# Reading a minibinder's interface with a DUF2197 protein

Our target is a DUF2197 domain-containing protein from the Terrabacteria group.

Target sequence: MKIKCVVCGREDFDKDTIGLNKKLLSKNITEFYCLDCLASYLDCTVEDLQDKIEEFKEEGCILFR

Starting minibinder: NPAENTAEVEDDAGRLLELYFFRRSRRLLVAIREEGATVWKAVTVRAEDLERGNVEKAKLDGAPVSWDEKRSAVAAALALLRRLQ

Folding the sequences together gives this model.
């Protein structure tokens, strides 16, 4: 299955971005946002989201191998 | 080591809320887990608005969110903000 951003159609998702969508929005999510569109949706910055990915990795969250 | 920028709180209806602080934008993300449903709802609010009690500006895809039934979530969010300052 090819994942596409529900807003812009970008297809180059890495696992960290997929994991972040699942962690912050819904673990059963089927409509994914790329980092740029996710930051716009949450009204934060891409740098905030990258910080969160690193925080979750440090906690050992399996969503972020 | 526990996440310093997160908190968990139970609301008045017994739902588990997860709070995440975005330090660069100074926004607080509230992830609402609805037991019995597989979909979580996420809402962001500016830290400054939360400190002023102006939570009607919270956004979920541009839609306002009522916080009057989420009193314990607001208290936990304020405690988290104090801890991070």

Every structure and outcome here is a computed prediction, and none has been tested by experiment.

## The central strands

We begin with R27K, in the binder's third strand. Arg27 lies against target Asp43, forming a salt bridge with it and a hydrogen bond to its backbone. When R27K is modeled, the complex is about as stable as before. Lysine keeps both polar links, which probably explains the tie, though the packing goes and binder Pro2 now meets target Glu58. The starting design remains our incumbent, the best so far.

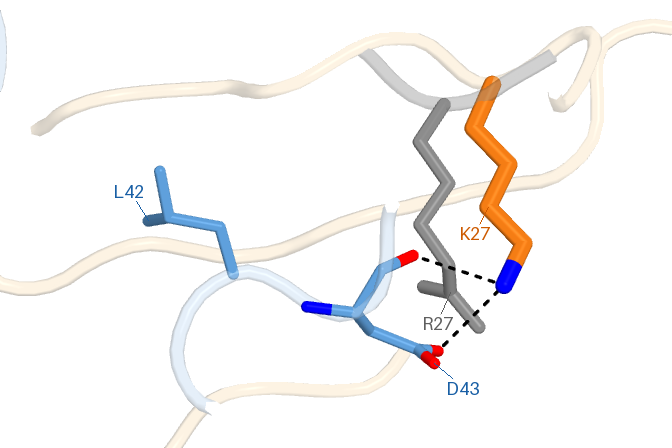
R27K beside target Leu42 and Asp43, with the old side chain gray, the new one orange and the target's residues blue. The close-ups each come from a single predicted structure, whose polar contacts are dashed; the text follows the consensus of the predictions, so the two can differ.

Next comes Y20K+R27Y+A42L. Binder Tyr20 rests on target Leu24 and Phe56, Arg27 pairs with target Asp43, and Ala42 grazes target Leu24. For predicted binding, the combination is very harmful. The binder cannot be placed reliably. Losing both a nonpolar contact and a charge pair could explain that, but we can't single out one mutation.

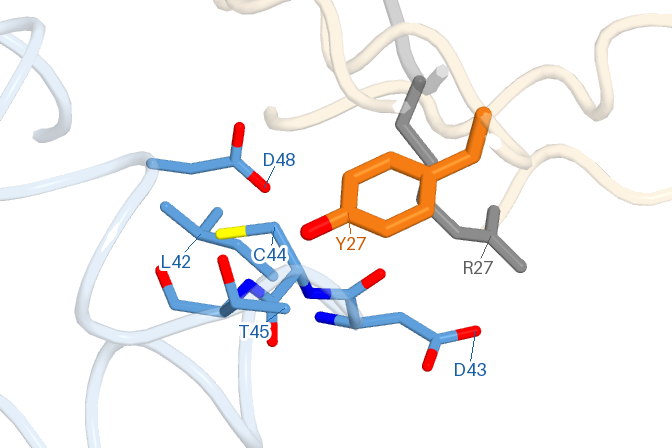
R27Y, with the variant laid onto the earlier pose, near target Leu42, Asp43, Cys44, Thr45 and Asp48.

Now consider F22Y, in the second strand, where Phe22 nestles among target Leu42, Cys44, Asp48 and Lys52. Bearing this substitution, the binder is predicted to bind far less strongly. No convincing pose emerges. We have added only a hydroxyl, so the site probably lacks either room or a hydrogen-bond partner for it.

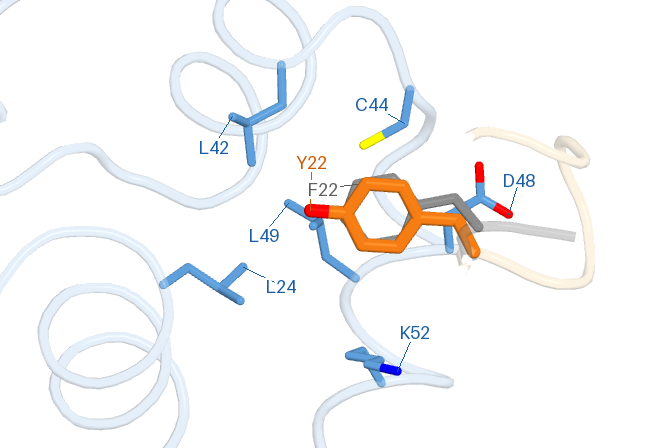
F22Y among target Leu24, Leu42, Cys44, Asp48, Leu49 and Lys52.

L29P replaces a third-strand leucine that leans on target Leu24. When it is modeled, the complex is greatly destabilized, and its arrangement becomes uncertain. Proline lacks the backbone NH used in strand pairing, so it may distort the sheet as well as remove a hydrophobic contact.

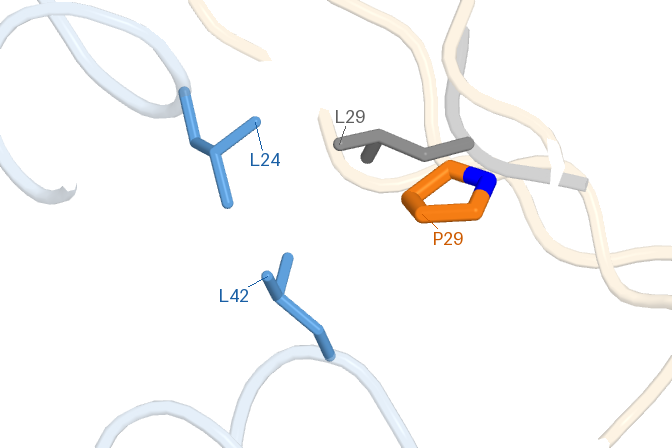
L29P near target Leu24 and Leu42.

## The amino terminus and the wider sheet

A3P changes a loop alanine that has no lasting contact with the target. For predicted binding, it is essentially inconsequential. Pro3 reaches target Glu59 and binder Leu29 gains target Leu42, but these contacts apparently add little, and we keep the incumbent.

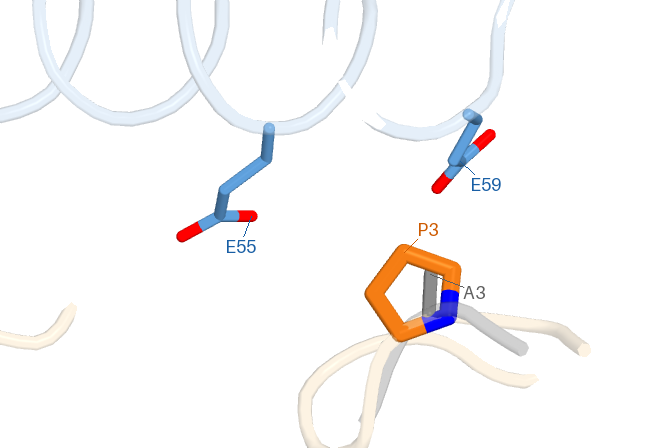
A3P near target Glu55 and Glu59.

What about R27H+L29K+K59R? Binder Arg27 and Lys59 both form salt bridges with target Asp43, while Leu29 touches target Leu24. With these substitutions, the binder is expected to bind much less strongly, and it finds no dependable pose. A charged lysine facing a leucine is a plausible culprit, as is weaker charge pairing by histidine, but their effects aren't separated.

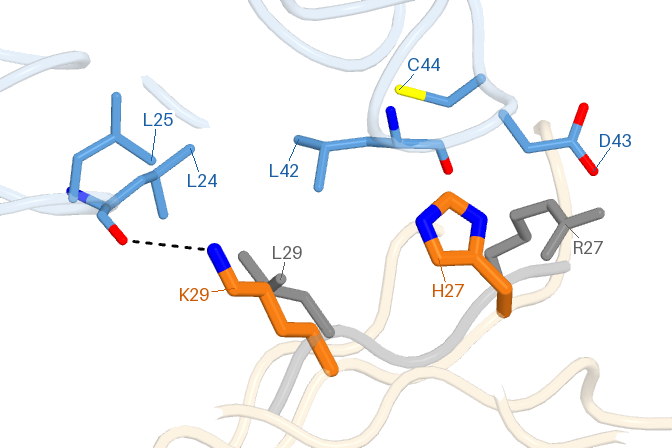
R27H and L29K beside target Leu24, Leu25, Leu42, Asp43 and Cys44.

In F22V+K41R+L60S, only Phe22 starts with steady contacts, at the target patch around Leu42 and Cys44. Binder Lys41 and Leu60 sit in the fourth and fifth strands. When this variant is modeled, the complex is severely destabilized, leaving no trustworthy contacts to inspect. Valine may be too short to fill the ring's place. Together with F22Y, that suggests a close fit, though the other mutations could contribute.

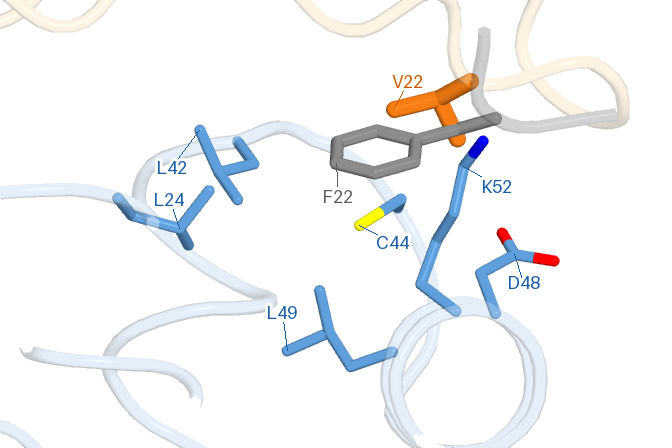
F22V among target Leu24, Leu42, Cys44, Asp48, Leu49 and Lys52.

L60K changes Leu60 alone, which has no steady partner on the target. For computed binding, the mutation makes little difference. Lys60 also stays off the interface, probably the reason it is tolerated, although binder Leu29 loses touch with target Leu24. The starting design is still the incumbent.

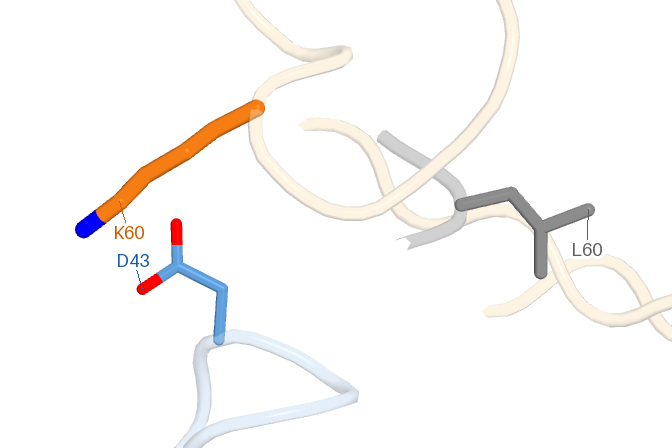
L60K, with the old binder laid onto the new pose and target Asp43 drawn.

## The loop facing target Asp48

S25Y takes us between the second and third strands. Ser25 touches target Cys44 and hydrogen-bonds to target Asp48 through both backbone and side chain. Bearing tyrosine here, the binder is predicted to bind far more weakly. Its placement is unresolved, perhaps because a large ring cannot fit where a small hydroxyl served.

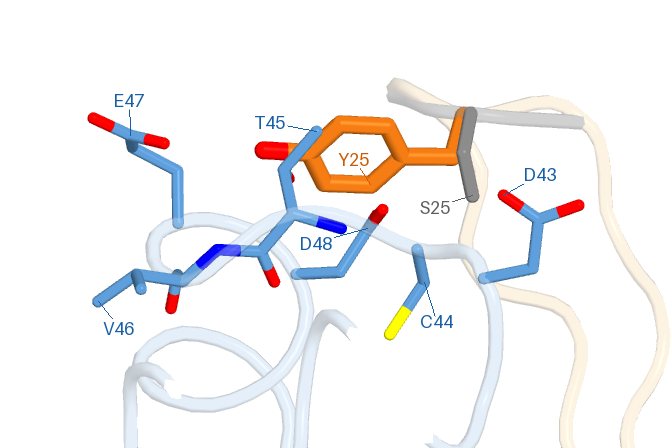
S25Y, with the variant laid onto the earlier pose, beside target residues Asp43 through Asp48.

Next door is R24G. Arg24 lies along target Glu47 and Asp48, bonds to Asp48 through its backbone, and forms a salt bridge with target Asp51. When R24G is modeled, the complex is destabilized, with no reliable pose. Glycine removes a positive charge from an acidic neighborhood and may also loosen the loop.

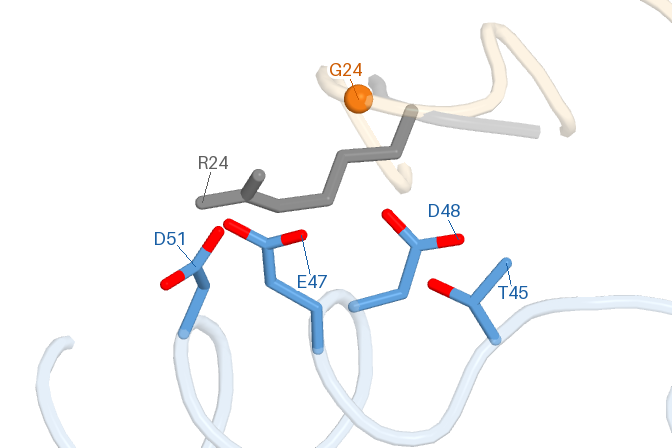
R24G near target Thr45, Glu47, Asp48 and Asp51.

## The edge near target Leu24 and Leu25

E4S+W40P alters two binder loops. Glu4 has no steady contact, and Trp40 only brushes target Lys23, Leu25 and Ser26. For predicted binding, the pair is beneficial, and this variant becomes the incumbent.

The binder shifts its pose. Ser4 hydrogen-bonds to target Lys52 and Glu59 and touches target Glu55 and Phe56. Pro40 settles on target Leu25, with a backbone hydrogen bond to target Tyr41. Binder Arg33 reaches the backbone of target Leu24 and Leu25, and target Leu42 trades binder Phe22 for Leu29. Meanwhile, binder Arg23 and Arg24 lose their backbone bonds to target Asp48. Removing a negative charge near target glutamates may help, as may stiffening a loop, but we can't divide the credit.

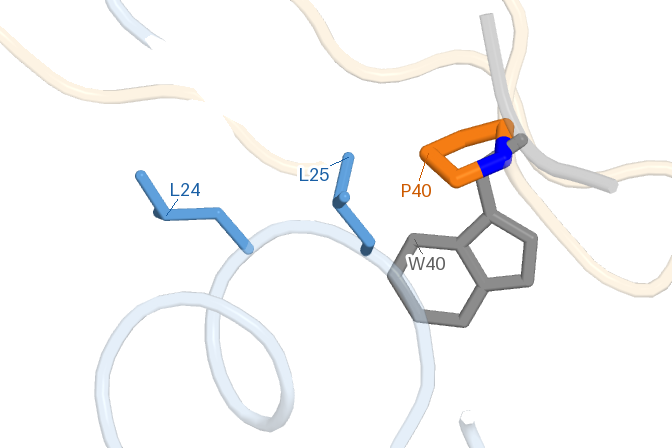
W40P, with the old binder laid onto the new pose, beside target Leu24 and Leu25.

On that background comes A31T, at a third-strand alanine without a steady target contact. Carrying threonine, the binder is predicted to bind more strongly, so we keep it. Thr31 just skims target Leu24, while binder Ser4 loses its links to target Lys52, Phe56 and Glu59. These contacts don't explain the gain, though threonine's preference for strands might.

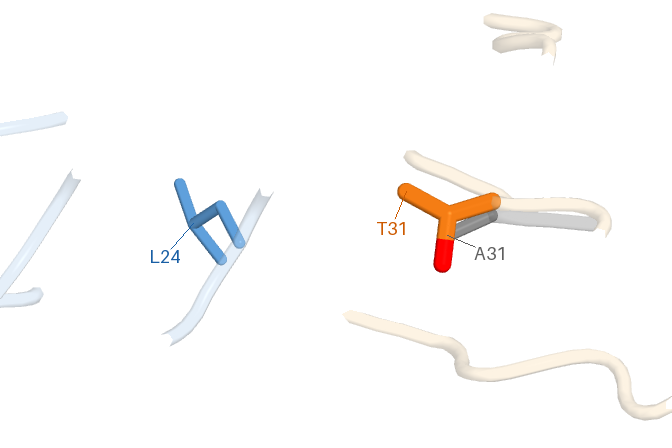
A31T beside target Leu24.

## Along target Tyr41 to Asp48

S25H returns us to Ser25, whose backbone and hydroxyl still bond to target Asp48. When histidine is modeled there, the complex is destabilized. Yet His25 touches and hydrogen-bonds to both target Thr45 and Asp48. The backbone bond is gone, so the extra bulk may disturb how the loop sits.

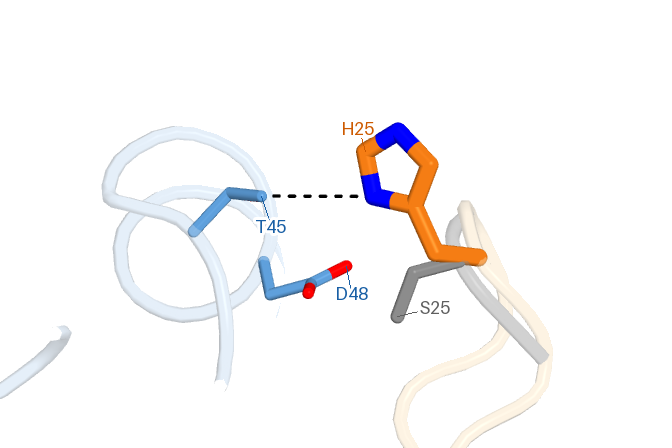
S25H beside target Thr45 and Asp48.

Now take T44F, in the fourth strand. Thr44 hydrogen-bonds to the backbone of target Leu42 and touches target Asp43. For predicted binding, this mutation is very harmful. Phe44 meets target Cys44, while binder Phe22 loses that same partner. Binder Arg24 leaves target Glu47, and Ser25 loses its backbone bond to target Asp48. New links from binder Tyr20 to target Lys23 and binder Arg23 to target Glu55 evidently don't compensate. The ring probably crowds its neighbors out of position.

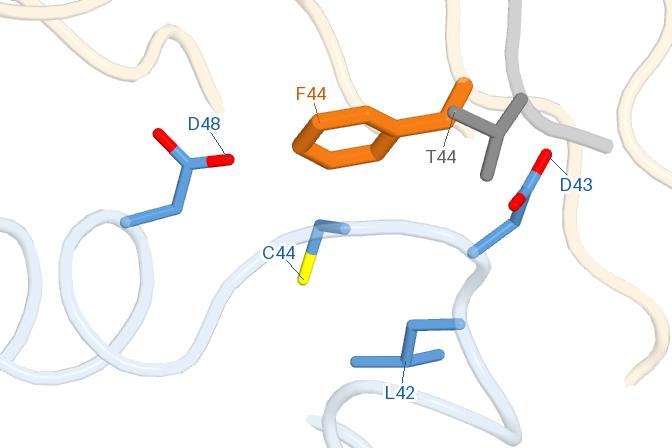
T44F near target Leu42, Asp43, Cys44 and Asp48.

P2K+S25R changes Pro2, which has no steady contact, and Ser25, the partner of target Asp48. With both substitutions, the binder is expected to bind far less strongly. Lys2 finds no partner. Arg25 rests on Asp48 and keeps the backbone bond but lacks serine's side-chain bond, and binder Thr44 loses target Leu42 and Asp43. P2K may contribute, but all the replacements of Ser25 are consistent with a need for something small.

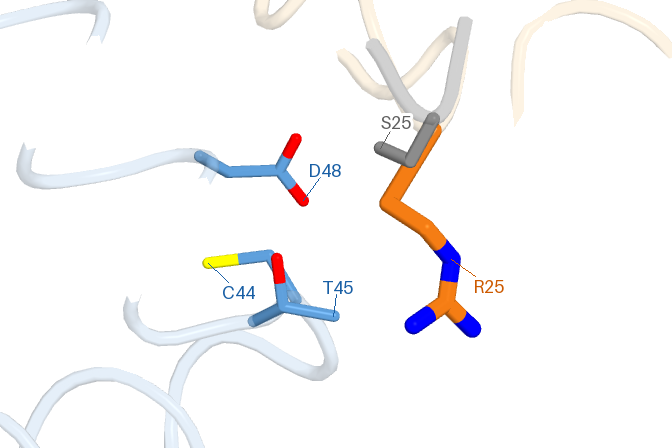
S25R near target Cys44, Thr45 and Asp48.

D61R reverses a charge in the fifth strand, where Asp61 lies against target Tyr41. When it is modeled, the complex is stabilized, giving us a new incumbent. Arg61 keeps that packing, hydrogen-bonds to the Tyr41 backbone and forms a salt bridge with target Asp43, while binder Arg27 and Lys59 lose theirs. Binder Thr6, Val39 and Gly62 gain contacts with target Phe56, Tyr33 and Tyr41, respectively. A positive charge probably suits the surroundings of Asp43 better than a negative one.

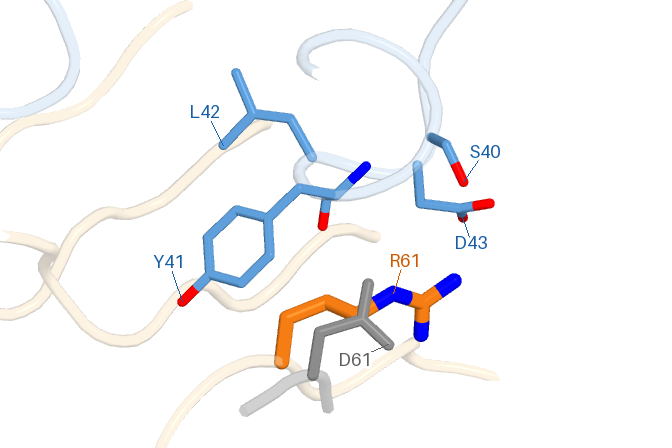
D61R beside target Ser40, Tyr41, Leu42 and Asp43.

## The face toward target Leu24 and Leu42

E10R+Y20F+T44I spans three strands. Glu10 has no steady contact, Tyr20 rests on target Leu24 and Phe56, and Thr44 bonds to the target's Leu42 backbone and touches its Asp43. For predicted binding, the combination is beneficial, and it is carried forward.

Arg10 stays off the interface, Phe20 adds target Lys23 to its contacts, and Ile44 presses against target Leu42. Binder Glu18 pairs with target Lys23, Phe22 reaches target Leu24, and Arg23 regains its backbone bond to target Asp48. Binder Val39 loses target Tyr33 and Tyr41, and Pro40 loses its bond to Tyr41. Better hydrophobic matching is a plausible reason, though no mutation is isolated. Notice that Thr44's hydrogen bond is dispensable here, which suggests that T44F suffers mainly from its shape.

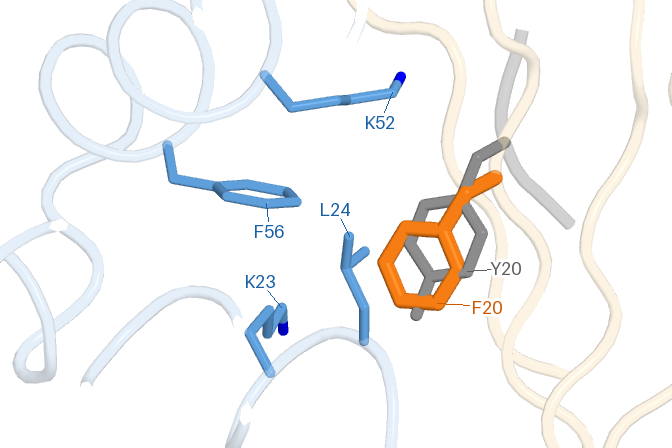
Y20F among target Lys23, Leu24, Lys52 and Phe56.

## The interface as a whole

That variant is our overall best. It carries E4S+E10R+Y20F+A31T+W40P+T44I+D61R, is predicted to bind far better than the start, and has a confidently modeled interface.

Final sequence: NPASNTAEVRDDAGRLLELFFFRRSRRLLVTIREEGATVPKAVIVRAEDLERGNVEKAKLRGAPVSWDEKRSAVAAALALLRRLQ

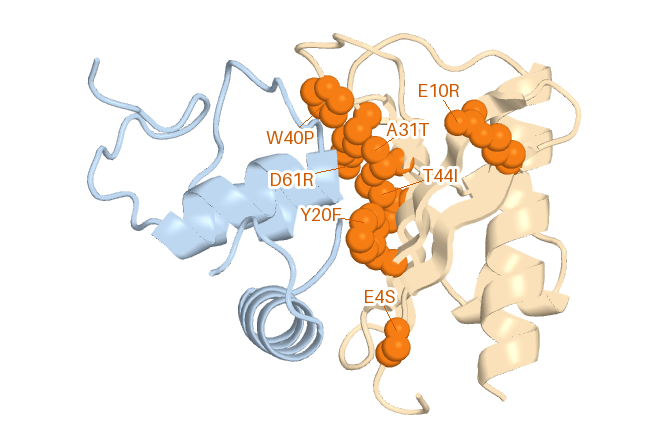
The whole final complex, with the target pale blue, the binder pale orange and the side chains that differ from the start as orange spheres.

So what does this target want? The predictions favor a hydrophobic sheet face, with binder Phe20, Phe22, Leu29 and Ile44 covering target Leu24, Leu42 and Phe56. They favor a small hydrogen-bonding serine at binder position 25, which joins the neighboring backbone in holding target Asp48. Around these they favor positive side chains: in the final model, binder Arg24 pairs with target Asp51, Arg27 and Lys59 again pair with target Asp43, and Arg61 holds target Tyr41. At the edges, the preferred design has compact residues, with Ser4 bonding to target Glu59, Thr31 to the backbone of target Leu24, and Pro40 resting on target Leu25 and Tyr41.

In the binder, the predictions argue against an added hydroxyl at 22, glycine at 24, bulk at 25, proline at 29 and phenylalanine at 44. Less directly, because these mutations come only in combinations, they also discourage shrinking Phe22 or putting lysine into the hydrophobic face at 20 or 29.